Nanobody designs against a Bacteroidota UDP-glucose 4-epimerase

The starting design was a 125-residue nanobody (VHH), modelled with all three CDRs and part of its framework against a UDP-glucose 4-epimerase from Bacteroidota, possibly a single domain of the enzyme. None of these binders was made or assayed, and every structure and outcome is a prediction.

Target sequence: MNKANILVTGGLGYIGSHTSVELINNGYNVTIVDSLINSEKFILERIEKITGKKIPFYEFDITNYKKTSECFKENNFDFVIHFAALNQLMSQLNILIST

Starting design: QVQLQESGGGLVQAGGSLRLSCAASGRTSGISLMGWFRQAPGKEREFVATIILLVGLAYYTDSVKGRFTISRDNAKNTVYLQMNSLKPDDTAVYYCAALISFTDDDVNLPTYFYWGQGTQVTVSS

This is the structural model for those sequences.
């Protein structure tokens, strides 16, 4: 049972971090990309503690063409889950004024 | 290209239930998640629920937690939204959405949001 290689963008955000844990626990190889604009690096340590796995991490904005290209050349990703794009969409549609 | 076809909307009394379906067709192999958004008259489209197809993990907006359940049938490329304990505030057009990212384009990480045409849900008091 060799596992697919999954790139998770926005992987230190709320949805991304919970999904990364579940992917790892189901035997997938997860690599995280996060710009840390709306997330904290300590979340990576929490994921690693919960799963018992070291997780490859890249800190950059996925719109950075050079860094994105380099990341893809260093890895053989089978799937991408682009939570950075989903988070942006949800922010545009579901932004609530603070209650 | 991906096409999304919603069904299952309708008129129901408060406290009732409906089950929405969304079938995906076309180039579905890159779909990483599917979900539901809704738009009430005069309001912005808002997130309702999503499911991560690889692992079946689901996420919900707070106002529907405990009442709505998203589920998947990967063999049919279909997701469902079971809506229980419906309230008048749930009245909206419900849109299916799918997120696709391709791994073979190395420059822009092209990501596509696809939307269905929407299905009307009306909850009467």
């Amino acid at each position: 049972m060799n596992k697919a290689n999954i790139l998770v963008t926005g992987g230190l955000g709320y949805i991304g971090s919970h999904t990364s844990v579940e992917l790892i626990n189901n035997g997938y190889n997860v690599t995280i990309v996060d710009s840390l604009i709306n997330s904290e690096k300590f979340i990576l340590e929490r994921i690693e503690k919960i799963t018992g796995k070291k997780i490859p991490f890249y800190e950059f904005d996925i719109t950075n063409y050079k860094k994105t290209s380099e990341c893809f050349k260093e890895n053989n990703f089978d799937f991408v889950i682009h939570f950075a794009a989903l988070n942006q969409l949800m922010s545009q549609l579901n932004i609530l004024i603070s209650t | 290209q991906v096409q999304l076809q919603e069904s299952g909307g309708g008129l129901v009394q408060a406290g009732g239930s409906l089950r929405l379906s969304c079938a995906a067709s076309g180039r579905t192999s890159g779909i990483s998640l599917m979900g539901w958004f809704r738009q009430a008259p005069g309001k912005e489209r808002e997130f309702v629920a999503t499911i991560i197809l690889l692992v079946g993990l689901a996420y919900y907006t707070d106002s529907v937690k405990g009442r709505f359940t998203i589920s998947r049938d990967n063999a049919k490329n279909t997701v469902y939204l079971q809506m229980n304990s419906l309230k008048p505030d749930d009245t909206a057009v419900y849109y299916c959405a799918a997120l696709i990212s391709f791994t073979d384009d190395d420059v822009n990480l092209p990501t596509y949001f696809y939307w269905g045409q929407g299905t009307q849900v009306t909850v009467s008091s």

Numbering is sequential along each chain rather than by an antibody scheme. In CDR2, I52, L54, V55 and L57 covered the target surface around T19, E22 and L23, while the binder's Y59 lay against target I15 and H18 and hydrogen-bonded to I15 and T19. In CDR3, L109 sat among target I62, F72, V80 and H82, and F113 rested on target A85, L86 and L89. CDR1 touched target I81 and F83, and framework residues F37, F47 and W115 met target L89, M90 and L93.

G56S+V107N+T111S ranked better than the start and became the working design. Binder position 107 traded a nonpolar contact with target Y65 for a hydrogen bond to target S69, whose hydroxyl suits an amide partner. Position 56 had no stable contact before or after, and S111 touched target H82 as the threonine had. The new bond may have helped, but the three mutations were not separated.

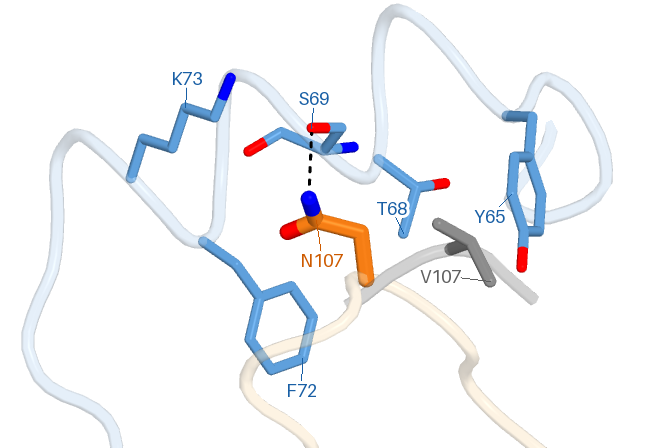
V107N near target Y65, S69 and F72, with the old side chain in gray, the new one in orange and target residues in blue. Throughout, dashed lines are the polar contacts of just the one model drawn; only those that persist from model to model count as bonds in the text.

Y59K+S101N+N107K ranked far worse than the working design, and the binder could not be placed reliably. Each replaced residue had made hydrogen bonds: Y59 to target I15 and T19, S101 to the backbone of target V80, and N107 to target S69. Disturbing them together was a plausible cause, with no way to apportion the blame.

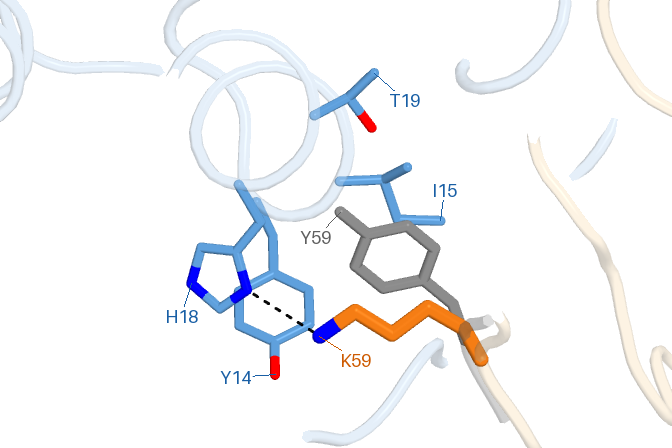
Y59K beside target Y14, I15, H18 and T19.

On its own, S101Q ranked worse. The serine had touched target V80 and hydrogen-bonded to its backbone, whereas glutamine lay against target F79 and V80 without that bond. The longer side chain probably carried its polar group too far out to meet this strand in the same way.

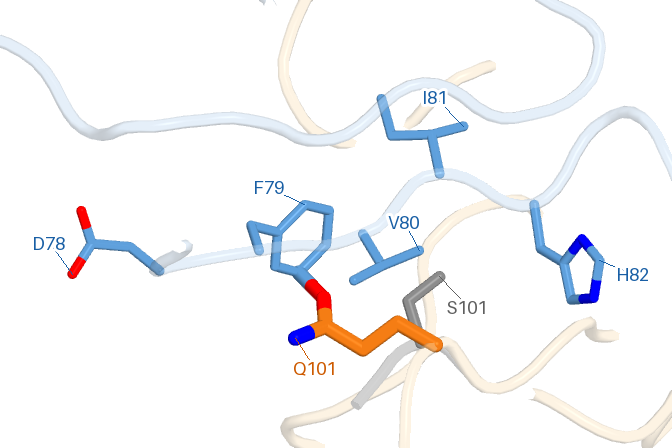
S101Q alongside target residues D78 to H82.

T103I ranked better and was carried forward. In the working design, threonine had only grazed target F72, but isoleucine nestled against target F72, F77 and V80. Replacing a hydroxyl with a larger hydrocarbon group likely suited this nonpolar patch. Nearby, the binder's N107 gained contact with target F72, and its S101 shifted from target V80 to H82.

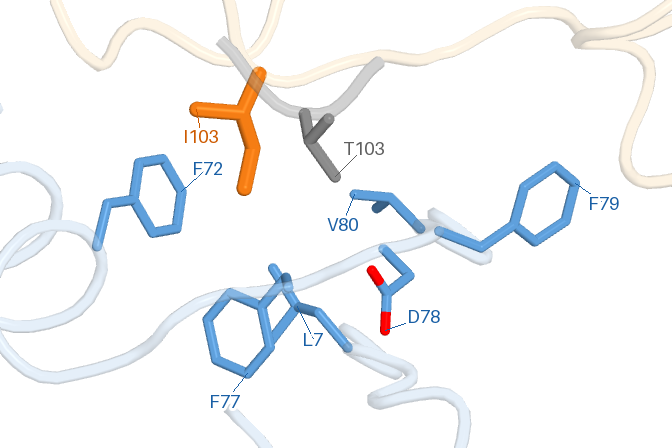
T103I with target F72, F77 and V80 and their neighbours.

The design carrying L57F+D106H+F113L ranked worse. F57 kept contact with target E22 but lost T19, and H106 preserved a backbone hydrogen bond to target Y65. Where F113 had covered target A85, L86 and L89, leucine only brushed L89, and the binder's W115 lost that residue too. Thinner coverage of this helix was a likely cost, although F113L was not tried alone.

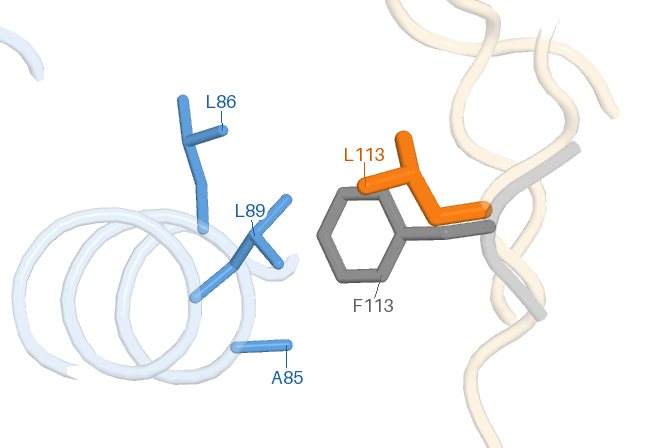
F113L facing target A85, L86 and L89.

S32D+L54Y+Y59D ranked far worse and gave no dependable model of the complex. Beforehand, S32 had touched target F79 and I81, L54 had fitted among target I6, L23 and Y28, and Y59 had supplied both packing and hydrogen bonds. New negative charges beside largely nonpolar residues, or a bulky ring in the leucine's place, could each have been responsible.

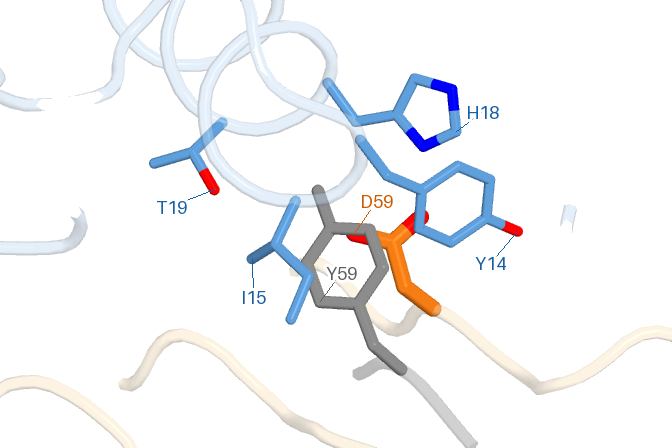
Y59D near target I15, H18 and T19.

With S101L alone, the design ranked far worse. Serine had touched only target H82, while leucine reached V80 and I81 as well. Elsewhere, however, the binder's S32, N108 and F113 lost target F79, Y65 and A85, respectively. Taken with the glutamine result, this suggested that a larger residue at 101, polar or not, disturbed the fit against the strand.

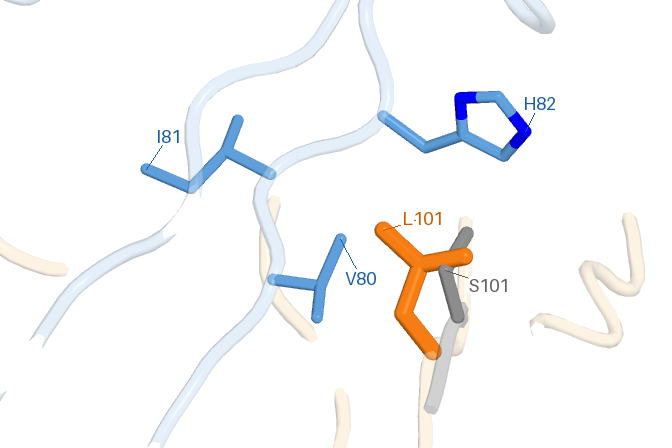
S101L next to target V80, I81 and H82.

L109Y also ranked far worse. Tyrosine retained the leucine's contacts with target I62, F72, V80 and H82 and added T68, but the binder's L54, S101 and N107 no longer rested against target I6, H82 and S69, respectively. The pocket seemed poorly suited to a larger, hydroxyl-tipped ring, which may have displaced other parts of the binder.

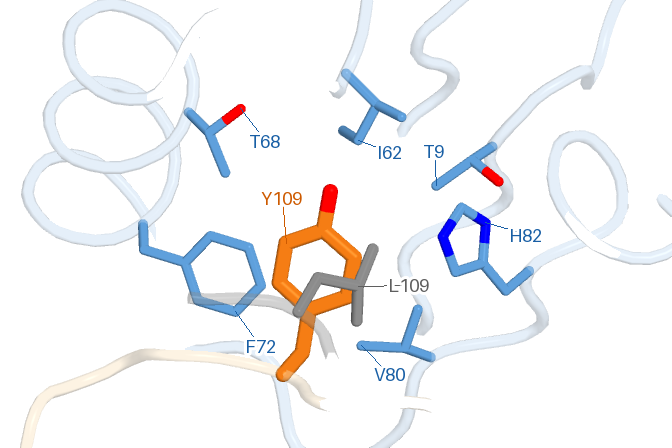
L109Y among target I62, T68, F72, V80 and H82.

D106E left the ranking about the same and was not kept. Both residues made the backbone hydrogen bond to target Y65, so an extra methylene with the same charge apparently mattered little.

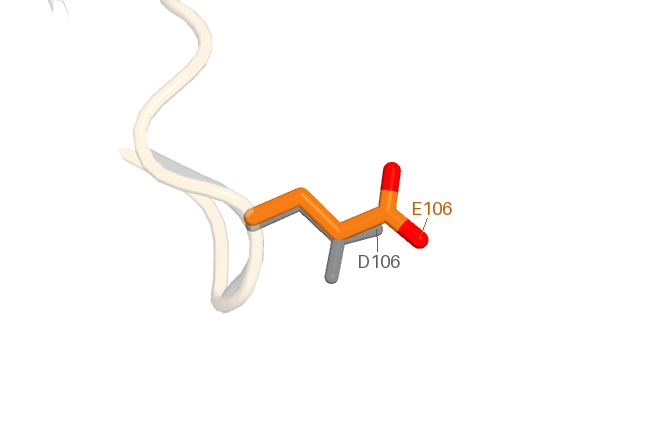
D106E, with no target residue near enough to be drawn.

V55R+Y59T+S101Q ranked far worse, with no trustworthy placement on the target. V55 had lain against target E22 and L23, and S101 against target H82. S101Q had already been unfavourable alone in an earlier working design. Shortening the binder's Y59, which had reached target I15, H18 and T19, may have compounded that, as may the long, charged arginine.

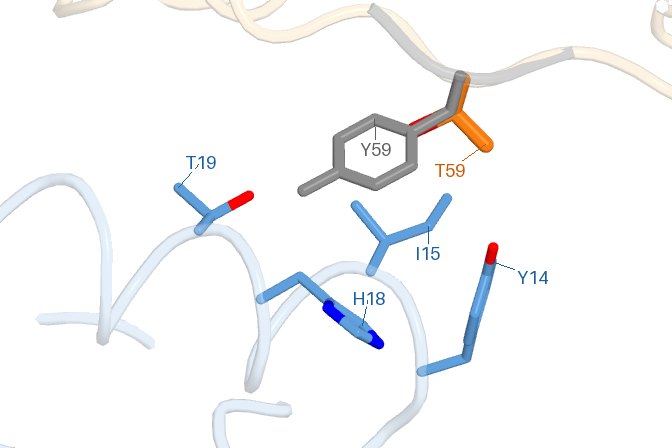
Y59T laid onto the earlier design's pose, beside target Y14, I15, H18 and T19.

The combination L54Q+L57R+F113R ranked far worse. Q54 left the leucine's site at target I6, L23 and Y28 for F79 and I81. R57 formed a salt bridge with target E22 but lost T19, and R113 hydrogen-bonded to target Q92 and kept L89 while giving up A85 and L86. The binder's Y59 also lost its bond to the backbone of target I15. The new polar interactions apparently did not repay the nonpolar packing they replaced.

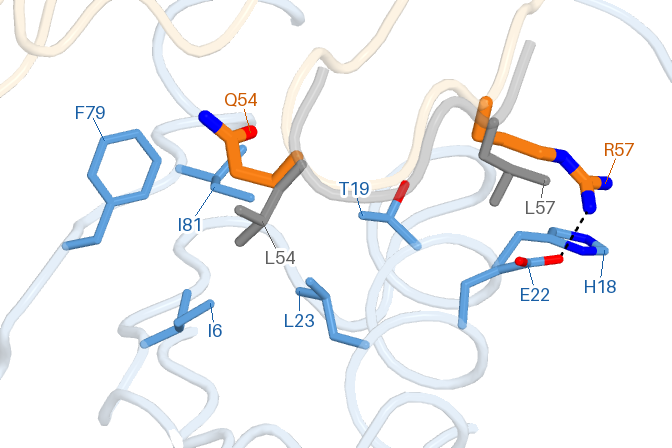
L54Q+L57R with target I6, T19, E22, L23, F79 and I81.

Y59V by itself ranked worse. Valine touched target Y14 and I15, but lacked the tyrosine's contact with target H18 and its hydrogen bonds to I15 and T19. Contacts also shifted across the rest of the interface. This single mutation supported the inference that the tyrosine's reach and hydrogen bonding were useful, since a short nonpolar side chain did not replace them.

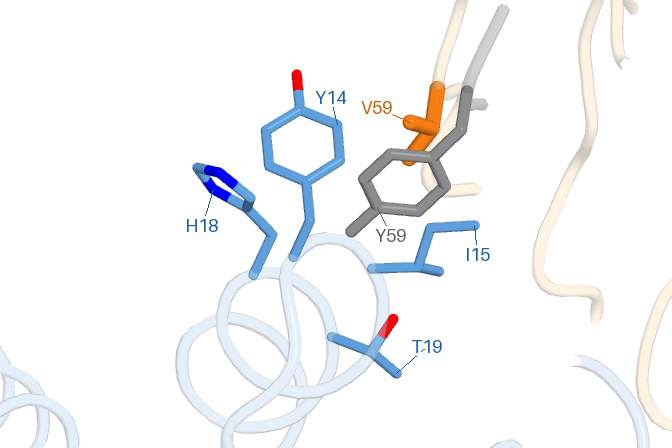
Y59V alongside target Y14, I15, H18 and T19.

I31M+P110S+Y112D ranked better and became the working design. Methionine, like isoleucine, only skimmed target F79, and positions 110 and 112 had no lasting target contact in either form. The binder's S101 moved from target H82 back to V80, while its L33 and N107 stopped resting on target F83 and S69. These contacts did not explain the gain. Removing a proline might have let CDR3 settle differently, but that was conjecture.

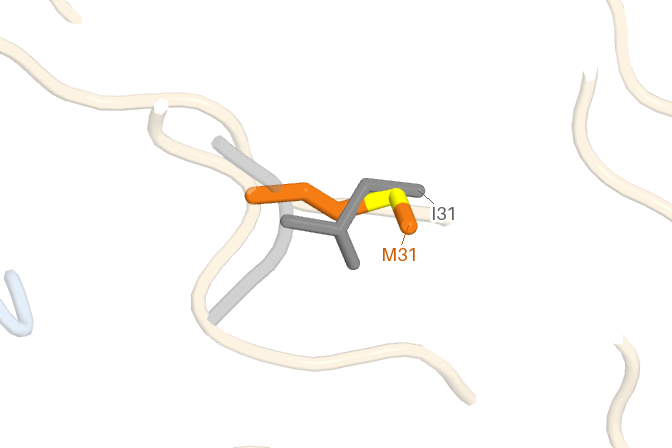
I31M, with no target residue within drawing distance.

Against that working design, L54R+L99Y+S111N ranked far worse. L54 had contacted target I6, L23, Y28 and F79, and arginine retained only F79. Y99 stayed on target H82 and added hydrogen bonds to the backbone of H82 and L86, while N111 still touched H82. Vacating the hydrophobic site was a plausible cause, consistent with the other designs that replaced L54, though none changed it alone.

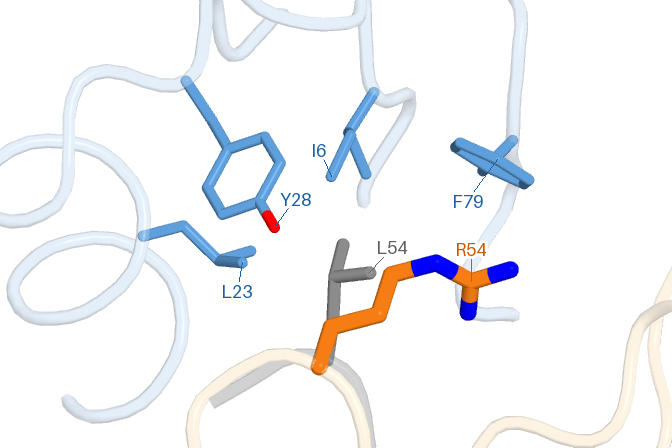
L54R with target I6, L23, Y28 and F79.

L57A ranked about level with the working design, which kept its leucine. Alanine scarcely reached target E22, where leucine had rested, and the binder's Y59 lost its bond to the backbone of target I15 while L33 regained target F83. A large side chain at 57 therefore seemed dispensable, and losing that particular bond was tolerated here.

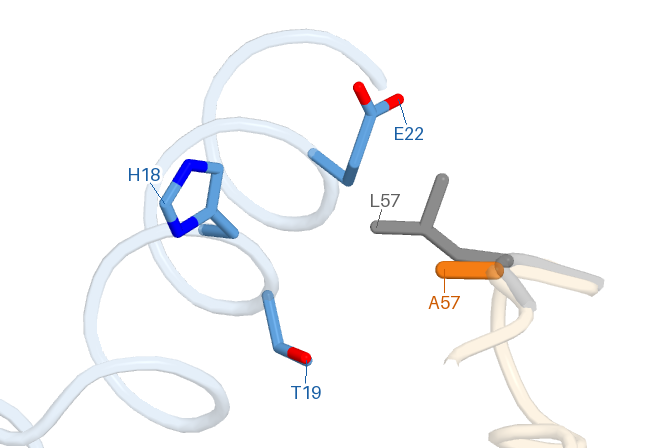
L57A near target H18, T19 and E22.

G30N+N108H+F113E ranked worse. Position 30 remained at the fringe of target F79, and position 108 stayed against target Y65. The clearest change was at 113, where glutamate kept target L89 but lost A85 and L86. A carboxylate was probably a poor match for this nonpolar helix face, though the accompanying mutations may have contributed.

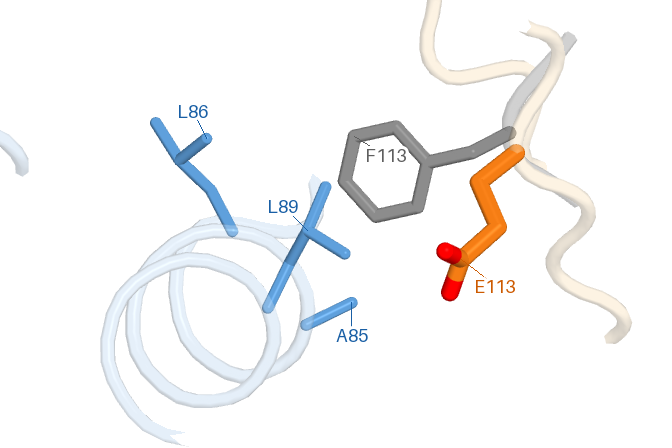
F113E opposite target A85, L86 and L89.

The best design overall was I31M+G56S+T103I+V107N+P110S+T111S+Y112D. It ranked far better than the start, and its interface was predicted with confidence.

Final design: QVQLQESGGGLVQAGGSLRLSCAASGRTSGMSLMGWFRQAPGKEREFVATIILLVSLAYYTDSVKGRFTISRDNAKNTVYLQMNSLKPDDTAVYYCAALISFIDDDNNLSSDFYWGQGTQVTVSS

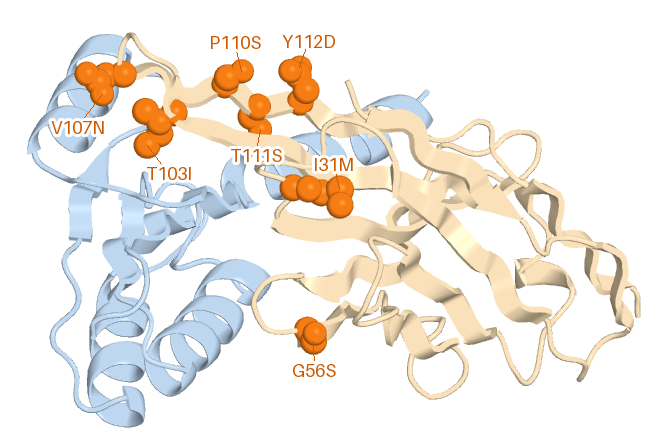
The whole final complex, with the target in pale blue, the binder in pale orange and side chains that differ from the start as orange spheres.

The predictions favoured a binder that met this target's nonpolar patches with hydrophobic side chains of matching size. Single mutations gave the firmest evidence: isoleucine over threonine at 103, against target F72, F77 and V80; leucine over tyrosine at 109, in the pocket of target I62, F72, V80 and H82; a small serine at 101, beside the target strand; and tyrosine over valine at 59, for packing and hydrogen bonds around target I15, H18 and T19. Combined mutations also pointed, less directly, to keeping L54 against target I6, L23 and Y28, and F113 against target A85, L86 and L89.

Binder positions 57 and 106 tolerated alanine and glutamate, respectively, and N107 came with a favourable group of mutations. The predictions argued against added bulk at 101 or 109, against replacing Y59, and, more tentatively, against polar or charged residues at 54 and 113. Designs that gained a salt bridge or hydrogen bond while surrendering packing at those two sites still ranked far worse.